A Two-Helix Minibinder for Flagellar Protein FliL

An exposed strand and a loop pose an awkward chemical problem for a helical binder. They offer backbone groups that can form hydrogen bonds, greasy surfaces that can be covered, and charges in between, while a helix, whose own backbone is mostly spoken for, has to answer with side chains. That was the problem here, on flagellar protein FliL from Pirellulaceae. The structures and binding effects that follow were all computed, and none was measured.

The target sequence was: MLLIGVTSGCGTPHVQAEKDAKDMPDALVPVEVDLGKFDCTIPNPKTNSTILVDFHAFIKLPRYKSYELEPILKSHENRFRHDIVMRIRKFNRTALNEPDLTQLREALKASIDELLPENKIEMIGFYSFQFVEE

The starting binder, 66 residues long, was: DFLEEMYRHARRHYRDVLMEYIAVAAQPPGPASRRELRKLRRILKRLQYRMRMIQRRIEQQQQQQQ

Predicted starting complex, target first:
Amino acid sequence: MLLIGVTSGCGTPHVQAEKDAKDMPDALVPVEVDLGKFDCTIPNPKTNSTILVDFHAFIKLPRYKSYELEPILKSHENRFRHDIVMRIRKFNRTALNEPDLTQLREALKASIDELLPENKIEMIGFYSFQFVEE
Amino acid sequence: DFLEEMYRHARRHYRDVLMEYIAVAAQPPGPASRRELRKLRRILKRLQYRMRMIQRRIEQQQQQQQ
Repeated sequence: MLLIGVTSGCGTPHVQAEKDAKDMPDALVPVEVDLGKFDCTIPNPKTNSTILVDFHAFIKLPRYKSYELEPILKSHENRFRHDIVMRIRKFNRTALNEPDLTQLREALKASIDELLPENKIEMIGFYSFQFVEE
Repeated sequence: DFLEEMYRHARRHYRDVLMEYIAVAAQPPGPASRRELRKLRRILKRLQYRMRMIQRRIEQQQQQQQ
């Protein structure tokens, strides 16, 4: 049974050094993780029209965190994608017209934070983003 | 830089949509192809606008570093 030395010498913690994932070669190198392609519809009742949104998103995070996040994204894919769609359906044209897509990036970040709170994401970007109103 | 990476991806996406526009325009004219061309033209205009706005923010960032 593992015994953890609680506070050996009060106020001077001696703890084991490092996590194995951070000791791997290139553990801190930023890598891209593909979030997939999304298409969503947003009704606009004021104009009796529908906004069709399409994008292909990615994130950059340290490699050791990508090893933690990718299996979680795969195992929760349907829930993750559903959550993103539900968040985007509340958007308006102003959010979609932002040049840096701040609100969309924040929505993606929030959904990922629910899956892995300490994800160390350095960037959220898009290989493509477009919308049209029909 | 984040803005420069966004610009590169937007420019690549614009090129891809432009190639699709050209391919559809080479098809025989018809109601379906005309509808698709109108959709693609709207997408191209939005991408051009987005690229211009990103480029302006890059230029503003560069001026602040002088």

The binder's first helix ran from target R105 and M123 along the strand residues F126 to Q130. Its second helix reached from target V132 and F131 to the loop carrying P99 and D100. Each mutant was made from the working design, the best one up to that point, and compared with it.

The mutant R57M was predicted to bind much more weakly than the start. Binder R57, in the second helix, had formed a salt bridge with target D100, which a neutral methionine could not do. The mutant had no reliable modelled pose, so blaming the lost charge pair was only an inference, and the starting design stayed in place.

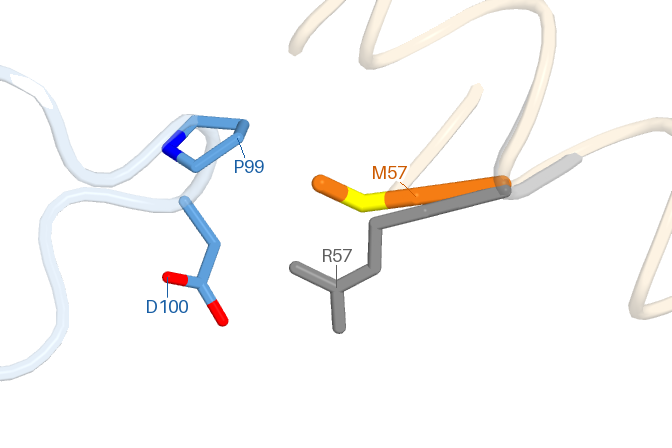
R57M near target P99 and D100, with the mutant laid onto the earlier pose, the old side chain gray, the new one orange and target residues blue. These views use one predicted model apiece and draw its polar contacts as dashes; the text goes by what most predictions agree on, which may be fewer bonds.

H9W/R46I was also predicted to bind far more weakly. Binder H9 had rested against target F58, F126 and Y127, while binder R46 lay on target F131 and hydrogen-bonded to its backbone. Tryptophan may have been too bulky, and an isoleucine side chain could not make that bond, but without a dependable pose neither could be singled out.

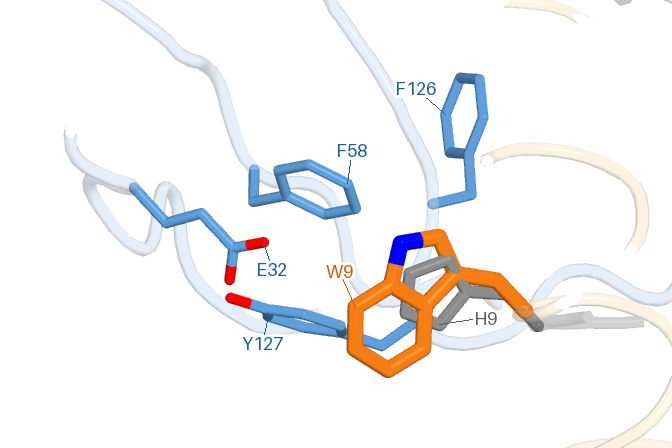
H9W beside target E32, F58, F126 and Y127.

With E5K, predicted binding became much weaker. Binder E5 sat against target M123 and between opposite charges, forming a salt bridge with target K60 while lying close to target E32. The reversal left the binder without a convincing placement, which suggested that pairing with K60 was worth the nearby acid.

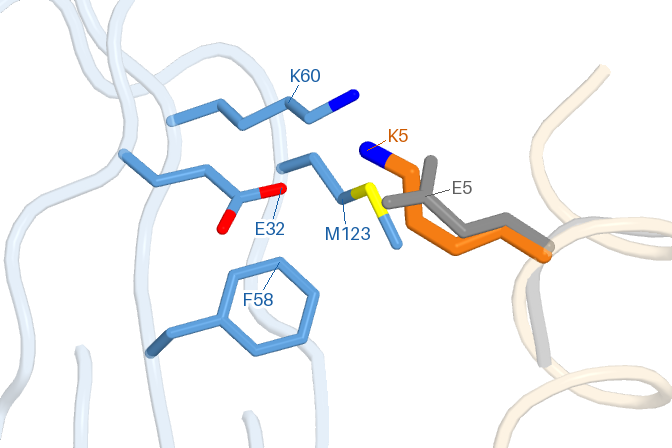
E5K, superimposed on the earlier pose, with target E32, F58, K60 and M123.

H9F/Q63R was predicted to bind more weakly. Phenylalanine might have seemed a natural partner for the target aromatics around binder H9, but it lacked the polar ring nitrogens of histidine. Binder Q63, near the end of the second helix, had made no consistent contact. Suspicion therefore leaned toward position 9, although the pose was uncertain and the replacements were not separated.

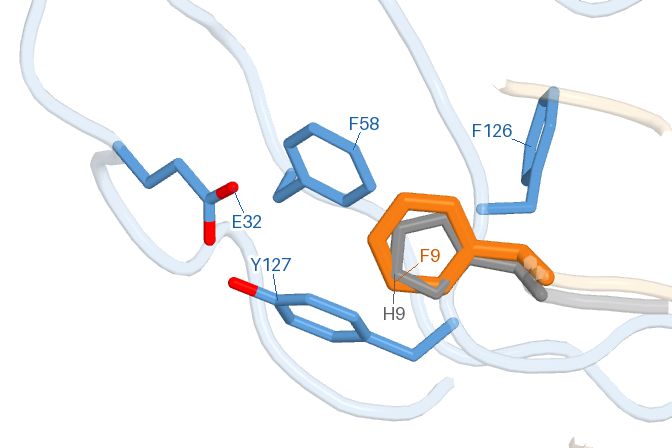
H9F with target E32, F58, F126 and Y127.

For F2Y/E5F, the prediction was far weaker binding. Binder F2 had nestled against target D100, R105 and M123, and tyrosine added a hydroxyl to that ring. Phenylalanine at binder position 5 gave up the salt bridge to target K60. No trustworthy pose emerged, though the outcome was again consistent with a need for that charge pair.

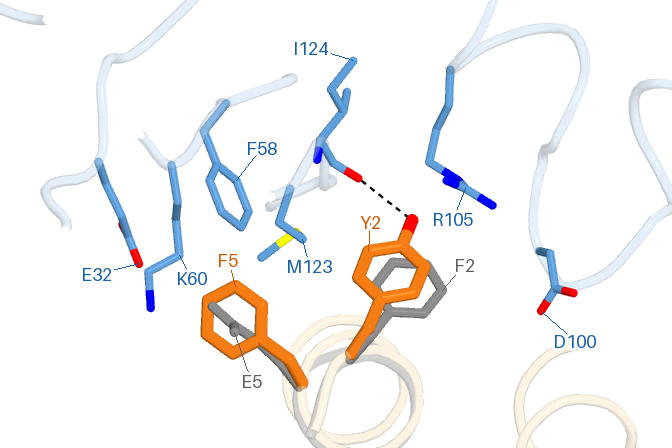
F2Y/E5F among target E32, F58, K60, D100, R105, M123 and I124.

H13N/R42K was predicted to bind much more tightly, and it became the working design. Binder H13 had lain against target S128, F129 and Q130, with a hydrogen bond to Q130. Asparagine kept that bond and the S128 contact, and added a hydrogen bond to the backbone of F129. A short amide carries both donor and acceptor, which suits an exposed strand backbone. In the second helix, binder K42 settled against target V132, which the arginine had only grazed, while binder I43 lost its V132 contact. The new backbone bond was an attractive explanation, but the replacements came together and shared the credit.

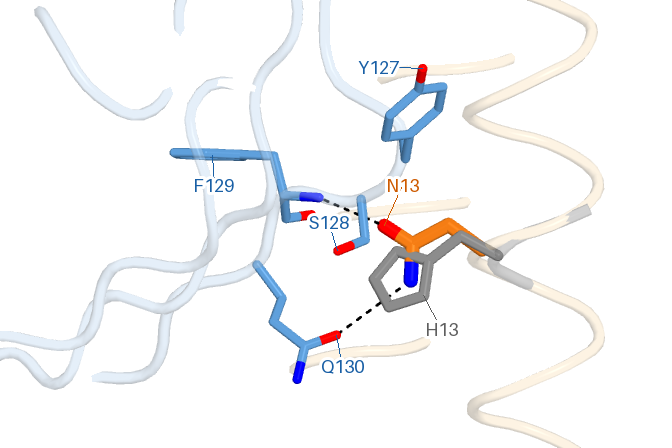
H13N alongside target Y127, S128, F129 and Q130.

N13G/L47R was predicted to bind far more weakly than this new working design. Glycine removed the amide that bonded to target F129 and Q130, and it also tends to destabilize helices. Arginine put a charge where binder L47 had just brushed target F129. Either could have contributed, and the model offered no firm pose to decide between them.

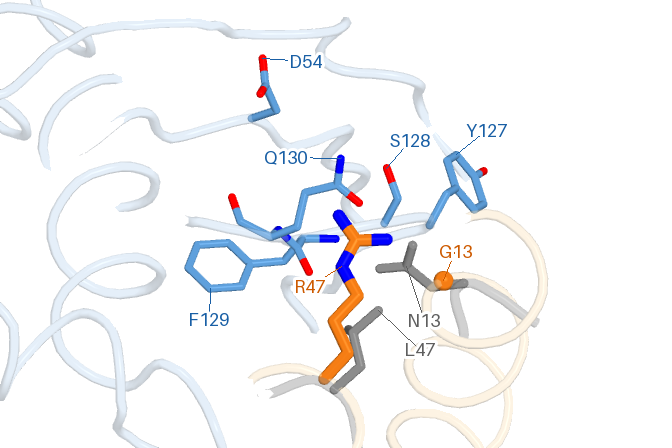
N13G/L47R overlaid on the earlier pose, near target D54, Y127, S128, F129 and Q130.

K39R/Y49F, though chemically conservative, was predicted to bind much more weakly. Binder K39 had lain against target V132, whereas arginine only skimmed V132 and E134. Binder K42 also lost its hold on V132, and binder I43 regained one. At binder position 49, either ring made only glancing contact with target N97. The rearrangement around V132 may have mattered, but these small shifts did not readily explain so large a loss.

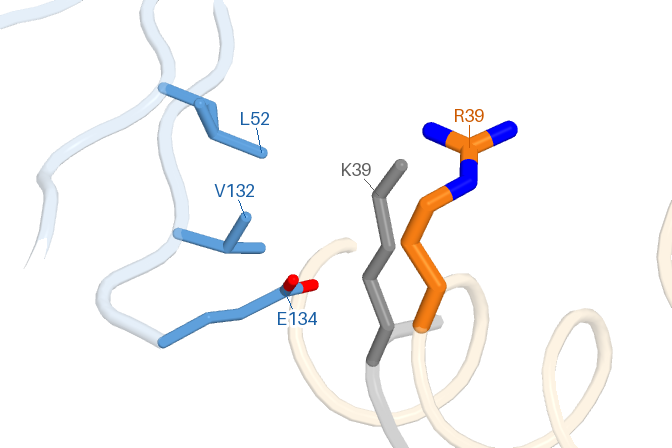
K39R near target L52, V132 and E134.

Much weaker binding was predicted for N13Q/L47W as well. Glutamine kept the amide of binder N13 but carried it one carbon farther out, perhaps too far to meet the backbone of target F129. Tryptophan added considerable bulk at binder position 47, beside that same target residue. With the pose unresolved, both remained plausible causes.

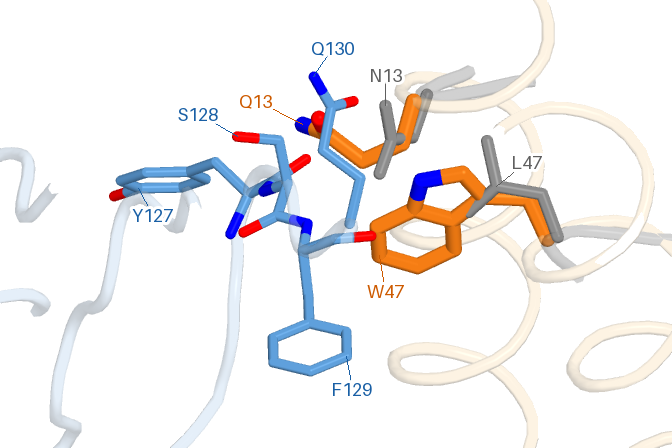
N13Q/L47W placed on the earlier pose, with target Y127, S128, F129 and Q130.

The mutant F2W/I43E was predicted to bind far more weakly. In the working design, binder F2 touched target R105 and M123, and binder I43 lay against target Q130. One replacement enlarged a ring and the other put an acid in place of a hydrocarbon. Partly burying a charge can be costly, but no credible pose was available to show whether that happened.

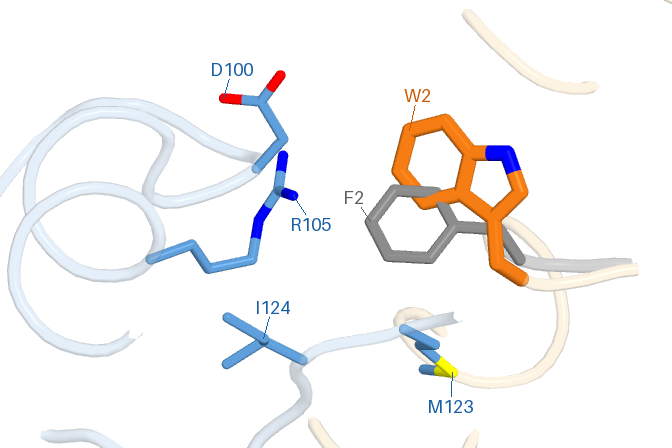
F2W, in the mutant laid onto the earlier pose, beside target D100, R105, M123 and I124.

F2W/E5R was predicted to bind more weakly. The tryptophan kept contact with target M123 and touched D100 in place of R105. Binder R5 formed a salt bridge with target E32 and leaned on F58, but gave up M123 and now lay near the like charge of K60. Reversing the charge had thus traded one attraction and one repulsion for another pair, apparently without benefit, though the tryptophan could also have played a part.

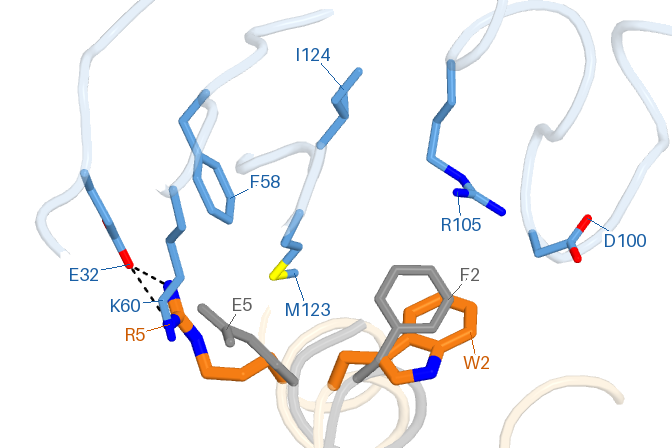
F2W/E5R with target E32, F58, K60, D100, R105, M123 and I124.

On its own, N13S was predicted to bind much more weakly, which gave direct evidence that binder position 13 mattered. Asparagine had hydrogen-bonded to target Q130 and the backbone of F129. Serine, shorter and with only a hydroxyl, probably could not span the same partners, although its pose was too uncertain to inspect.

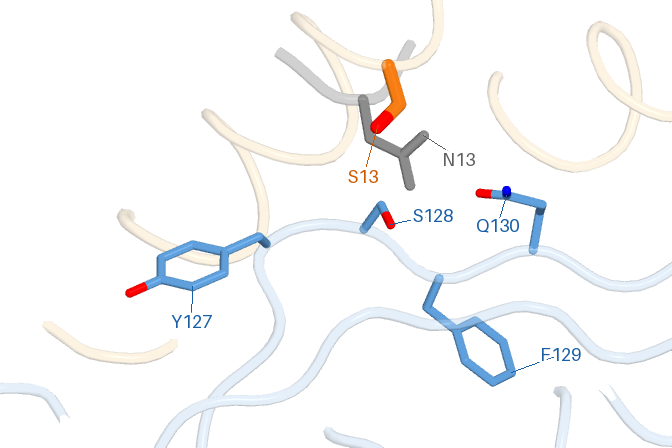
N13S next to target Y127, S128, F129 and Q130.

I54L was predicted to bind more tightly and was carried forward. Both isoleucine and leucine at this second-helix position rested on target P99, so the contacts did not explain the gain. Leucine branches farther from the backbone and generally favors helices more, so it may have fitted the proline ring better or steadied the helix.

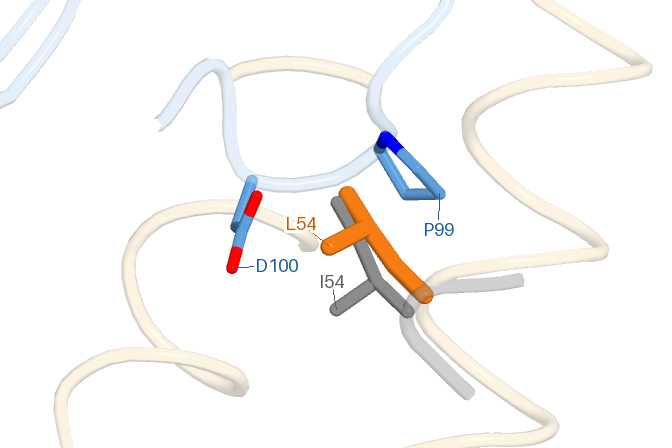
I54L facing target P99 and D100.

For N13S/R57Y, binding was predicted to be far weaker. Binder S13 only grazed target Y127, S128 and F129, and the backbone hydrogen bond was gone. Binder Y57 kept the contact with target P99 but lost the salt bridge to D100. Elsewhere, binder H9 left target F58 and binder R46 lost a hydrogen bond it had been making to target N97. Binder M6 reached target L101, and binder R50 bonded to the backbones of target L96 and E98, but these gains evidently did not compensate. Since N13S alone had been damaging earlier, the tyrosine's share was unclear.

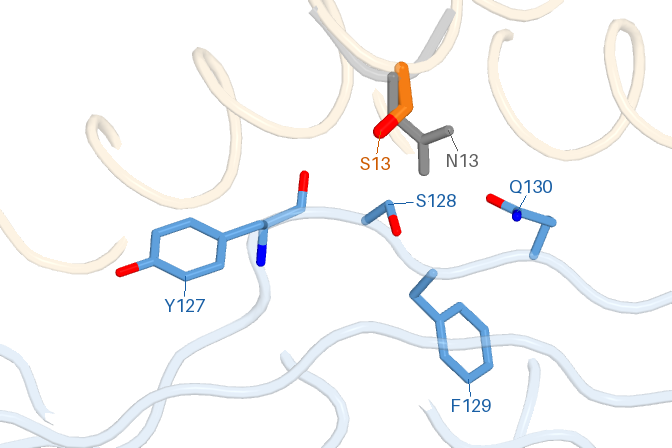
N13S against target Y127, S128, F129 and Q130.

R46N/R57M was predicted to bind more tightly, and it took over as the working design. Binder N46 kept the contact with target F131 and exchanged the arginine's hydrogen bond to target N97 for one to the F131 backbone. It also removed a positive charge from the neighborhood of target R93. Binder M57 lay against target P99 and D100, with no salt bridge. R57M alone had fared very badly in the starting design, so its effect apparently depended on context. Perhaps better anchoring on the strand had made the salt bridge dispensable, but neither replacement was tested alone in this background.

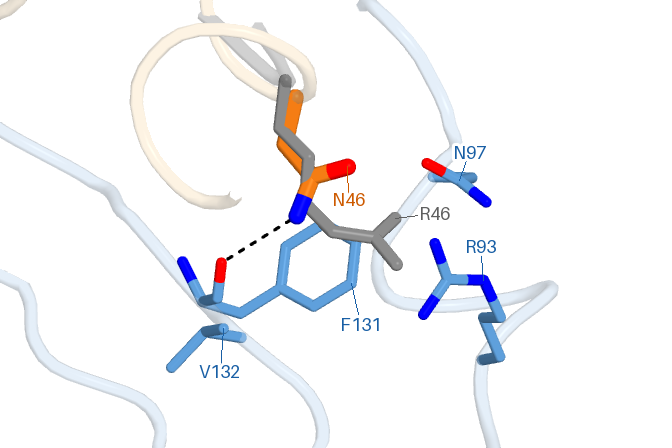
R46N amid target R93, N97, F131 and V132.

F2W by itself was predicted to bind about as tightly as the working design, and it was not kept. Tryptophan touched target D100, R105 and M123, just as phenylalanine now did. This tolerance hinted that I43E and E5R had driven the earlier losses in the mutants containing F2W, although those were built on an older design.

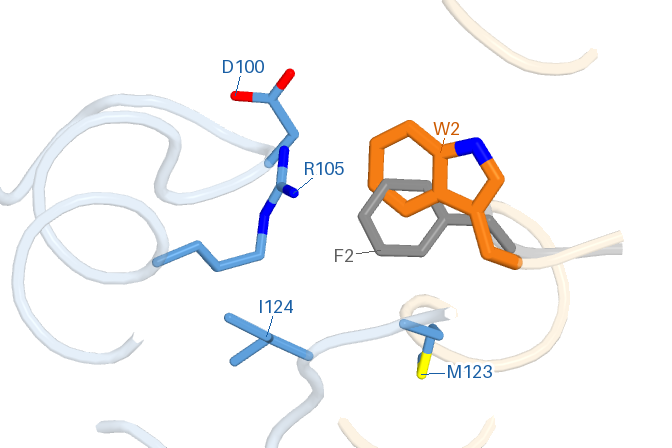
F2W with target D100, R105, M123 and I124.

R50Y was predicted to bind far more weakly. Binder R50 had lain along target P99 and L101 and hydrogen-bonded to the P99 backbone. Tyrosine touched L101 and F129 but lost both the bond and the contact with P99. Binder M6 gained target G125 and binder L47 gained target Q130, while binder F2 and M6 left target D100 and binder E5 left target M123. The long, flexible arginine seemed to fasten the loop in a way that a rigid ring could not.

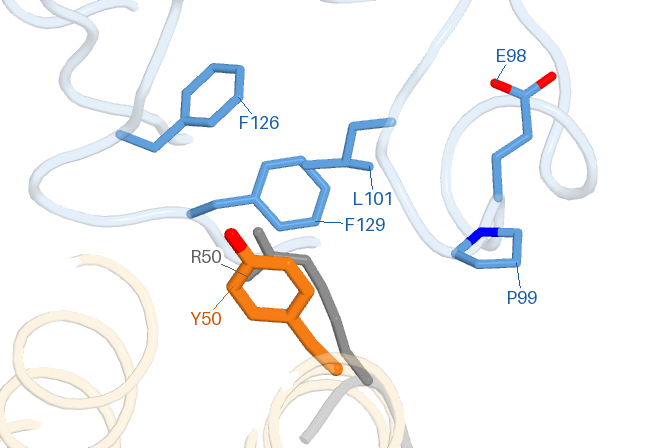
R50Y among target E98, P99, L101, F126 and F129.

The prediction for H9R/L47H was weaker binding. Binder R9 gained a salt bridge with target E32 and kept F58 and Y127, but lost F126. Binder H47 made only faint contact with target F129 and Q130. Meanwhile binder N13 lost its hydrogen bond to target Q130, and binder R50 moved its backbone bond from target P99 to L96 and touched F129. A new salt bridge was apparently not enough to offset these disturbances.

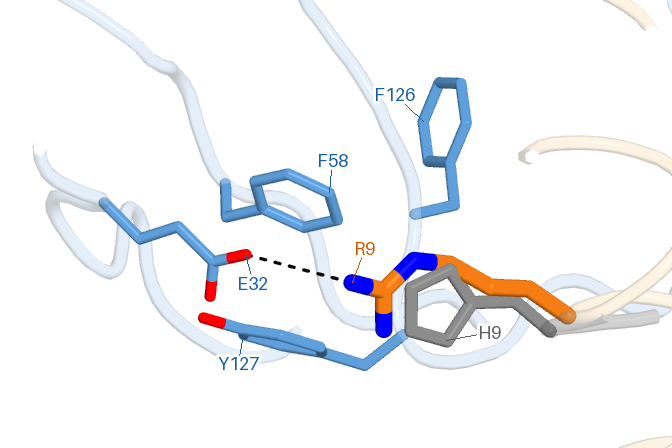
H9R near target E32, F58, F126 and Y127.

I43T left predicted binding essentially unchanged and was not adopted. Binder I43 had touched target Q130 and V132, and the smaller threonine kept only Q130. That particular V132 contact therefore seemed expendable.

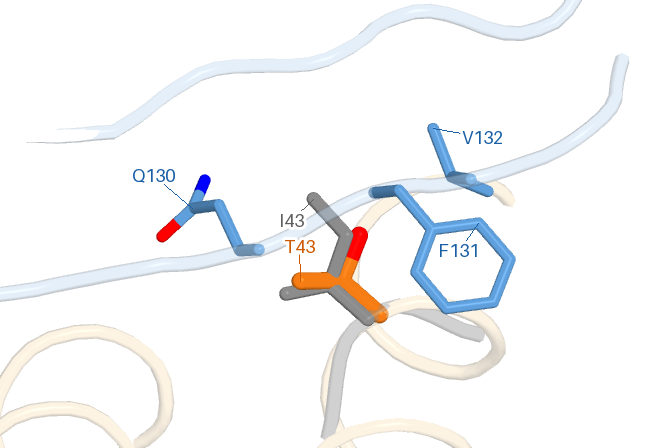
I43T beside target Q130, F131 and V132.

The best design overall carried H13N/R42K/R46N/I54L/R57M. It was predicted to bind much more tightly than the start, with a confidently modelled interface.

Its sequence was: DFLEEMYRHARRNYRDVLMEYIAVAAQPPGPASRRELRKLRKILKNLQYRMRMLQRMIEQQQQQQQ

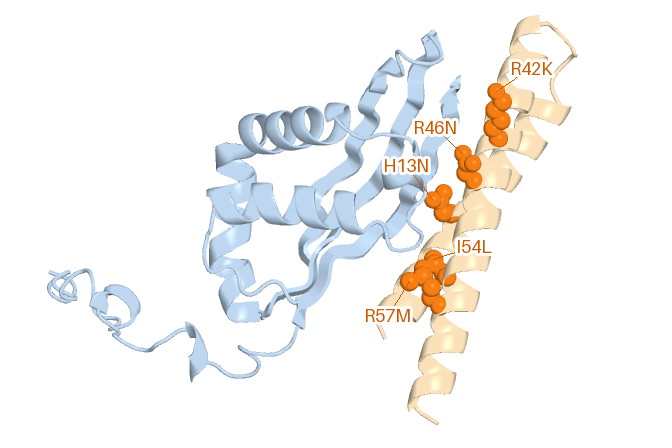
The whole final complex, with the target pale blue, the binder pale orange and the side chains that differ from the start as orange spheres.

Taken together, the predictions favored a binder that hydrogen-bonded to this target's exposed backbone and covered the nonpolar surfaces nearby. The clearest requirements were asparagine at binder position 13, reaching target F129 and Q130, and arginine at position 50, holding the target's loop at P99. Asparagine at position 46, bonded to target F131, fitted the same pattern, though it was never isolated. Around target P99, the favored binder surface was hydrophobic, with M53, L54 and, in the improved background, M57.

In the binder's first helix, the predictions favored a phenylalanine or tryptophan at position 2 against target M123, glutamate at position 5 toward target K60, and histidine at position 9 among the target's aromatic rings. Near target V132 they favored lysines at binder positions 39 and 42, on evidence from paired replacements, while position 43 accepted isoleucine or threonine. The things to avoid were a positive charge at position 5, serine at 13 and tyrosine at 50, and, less certainly, other substitutes for N13, larger residues at 9 or 47, and an acid at 43.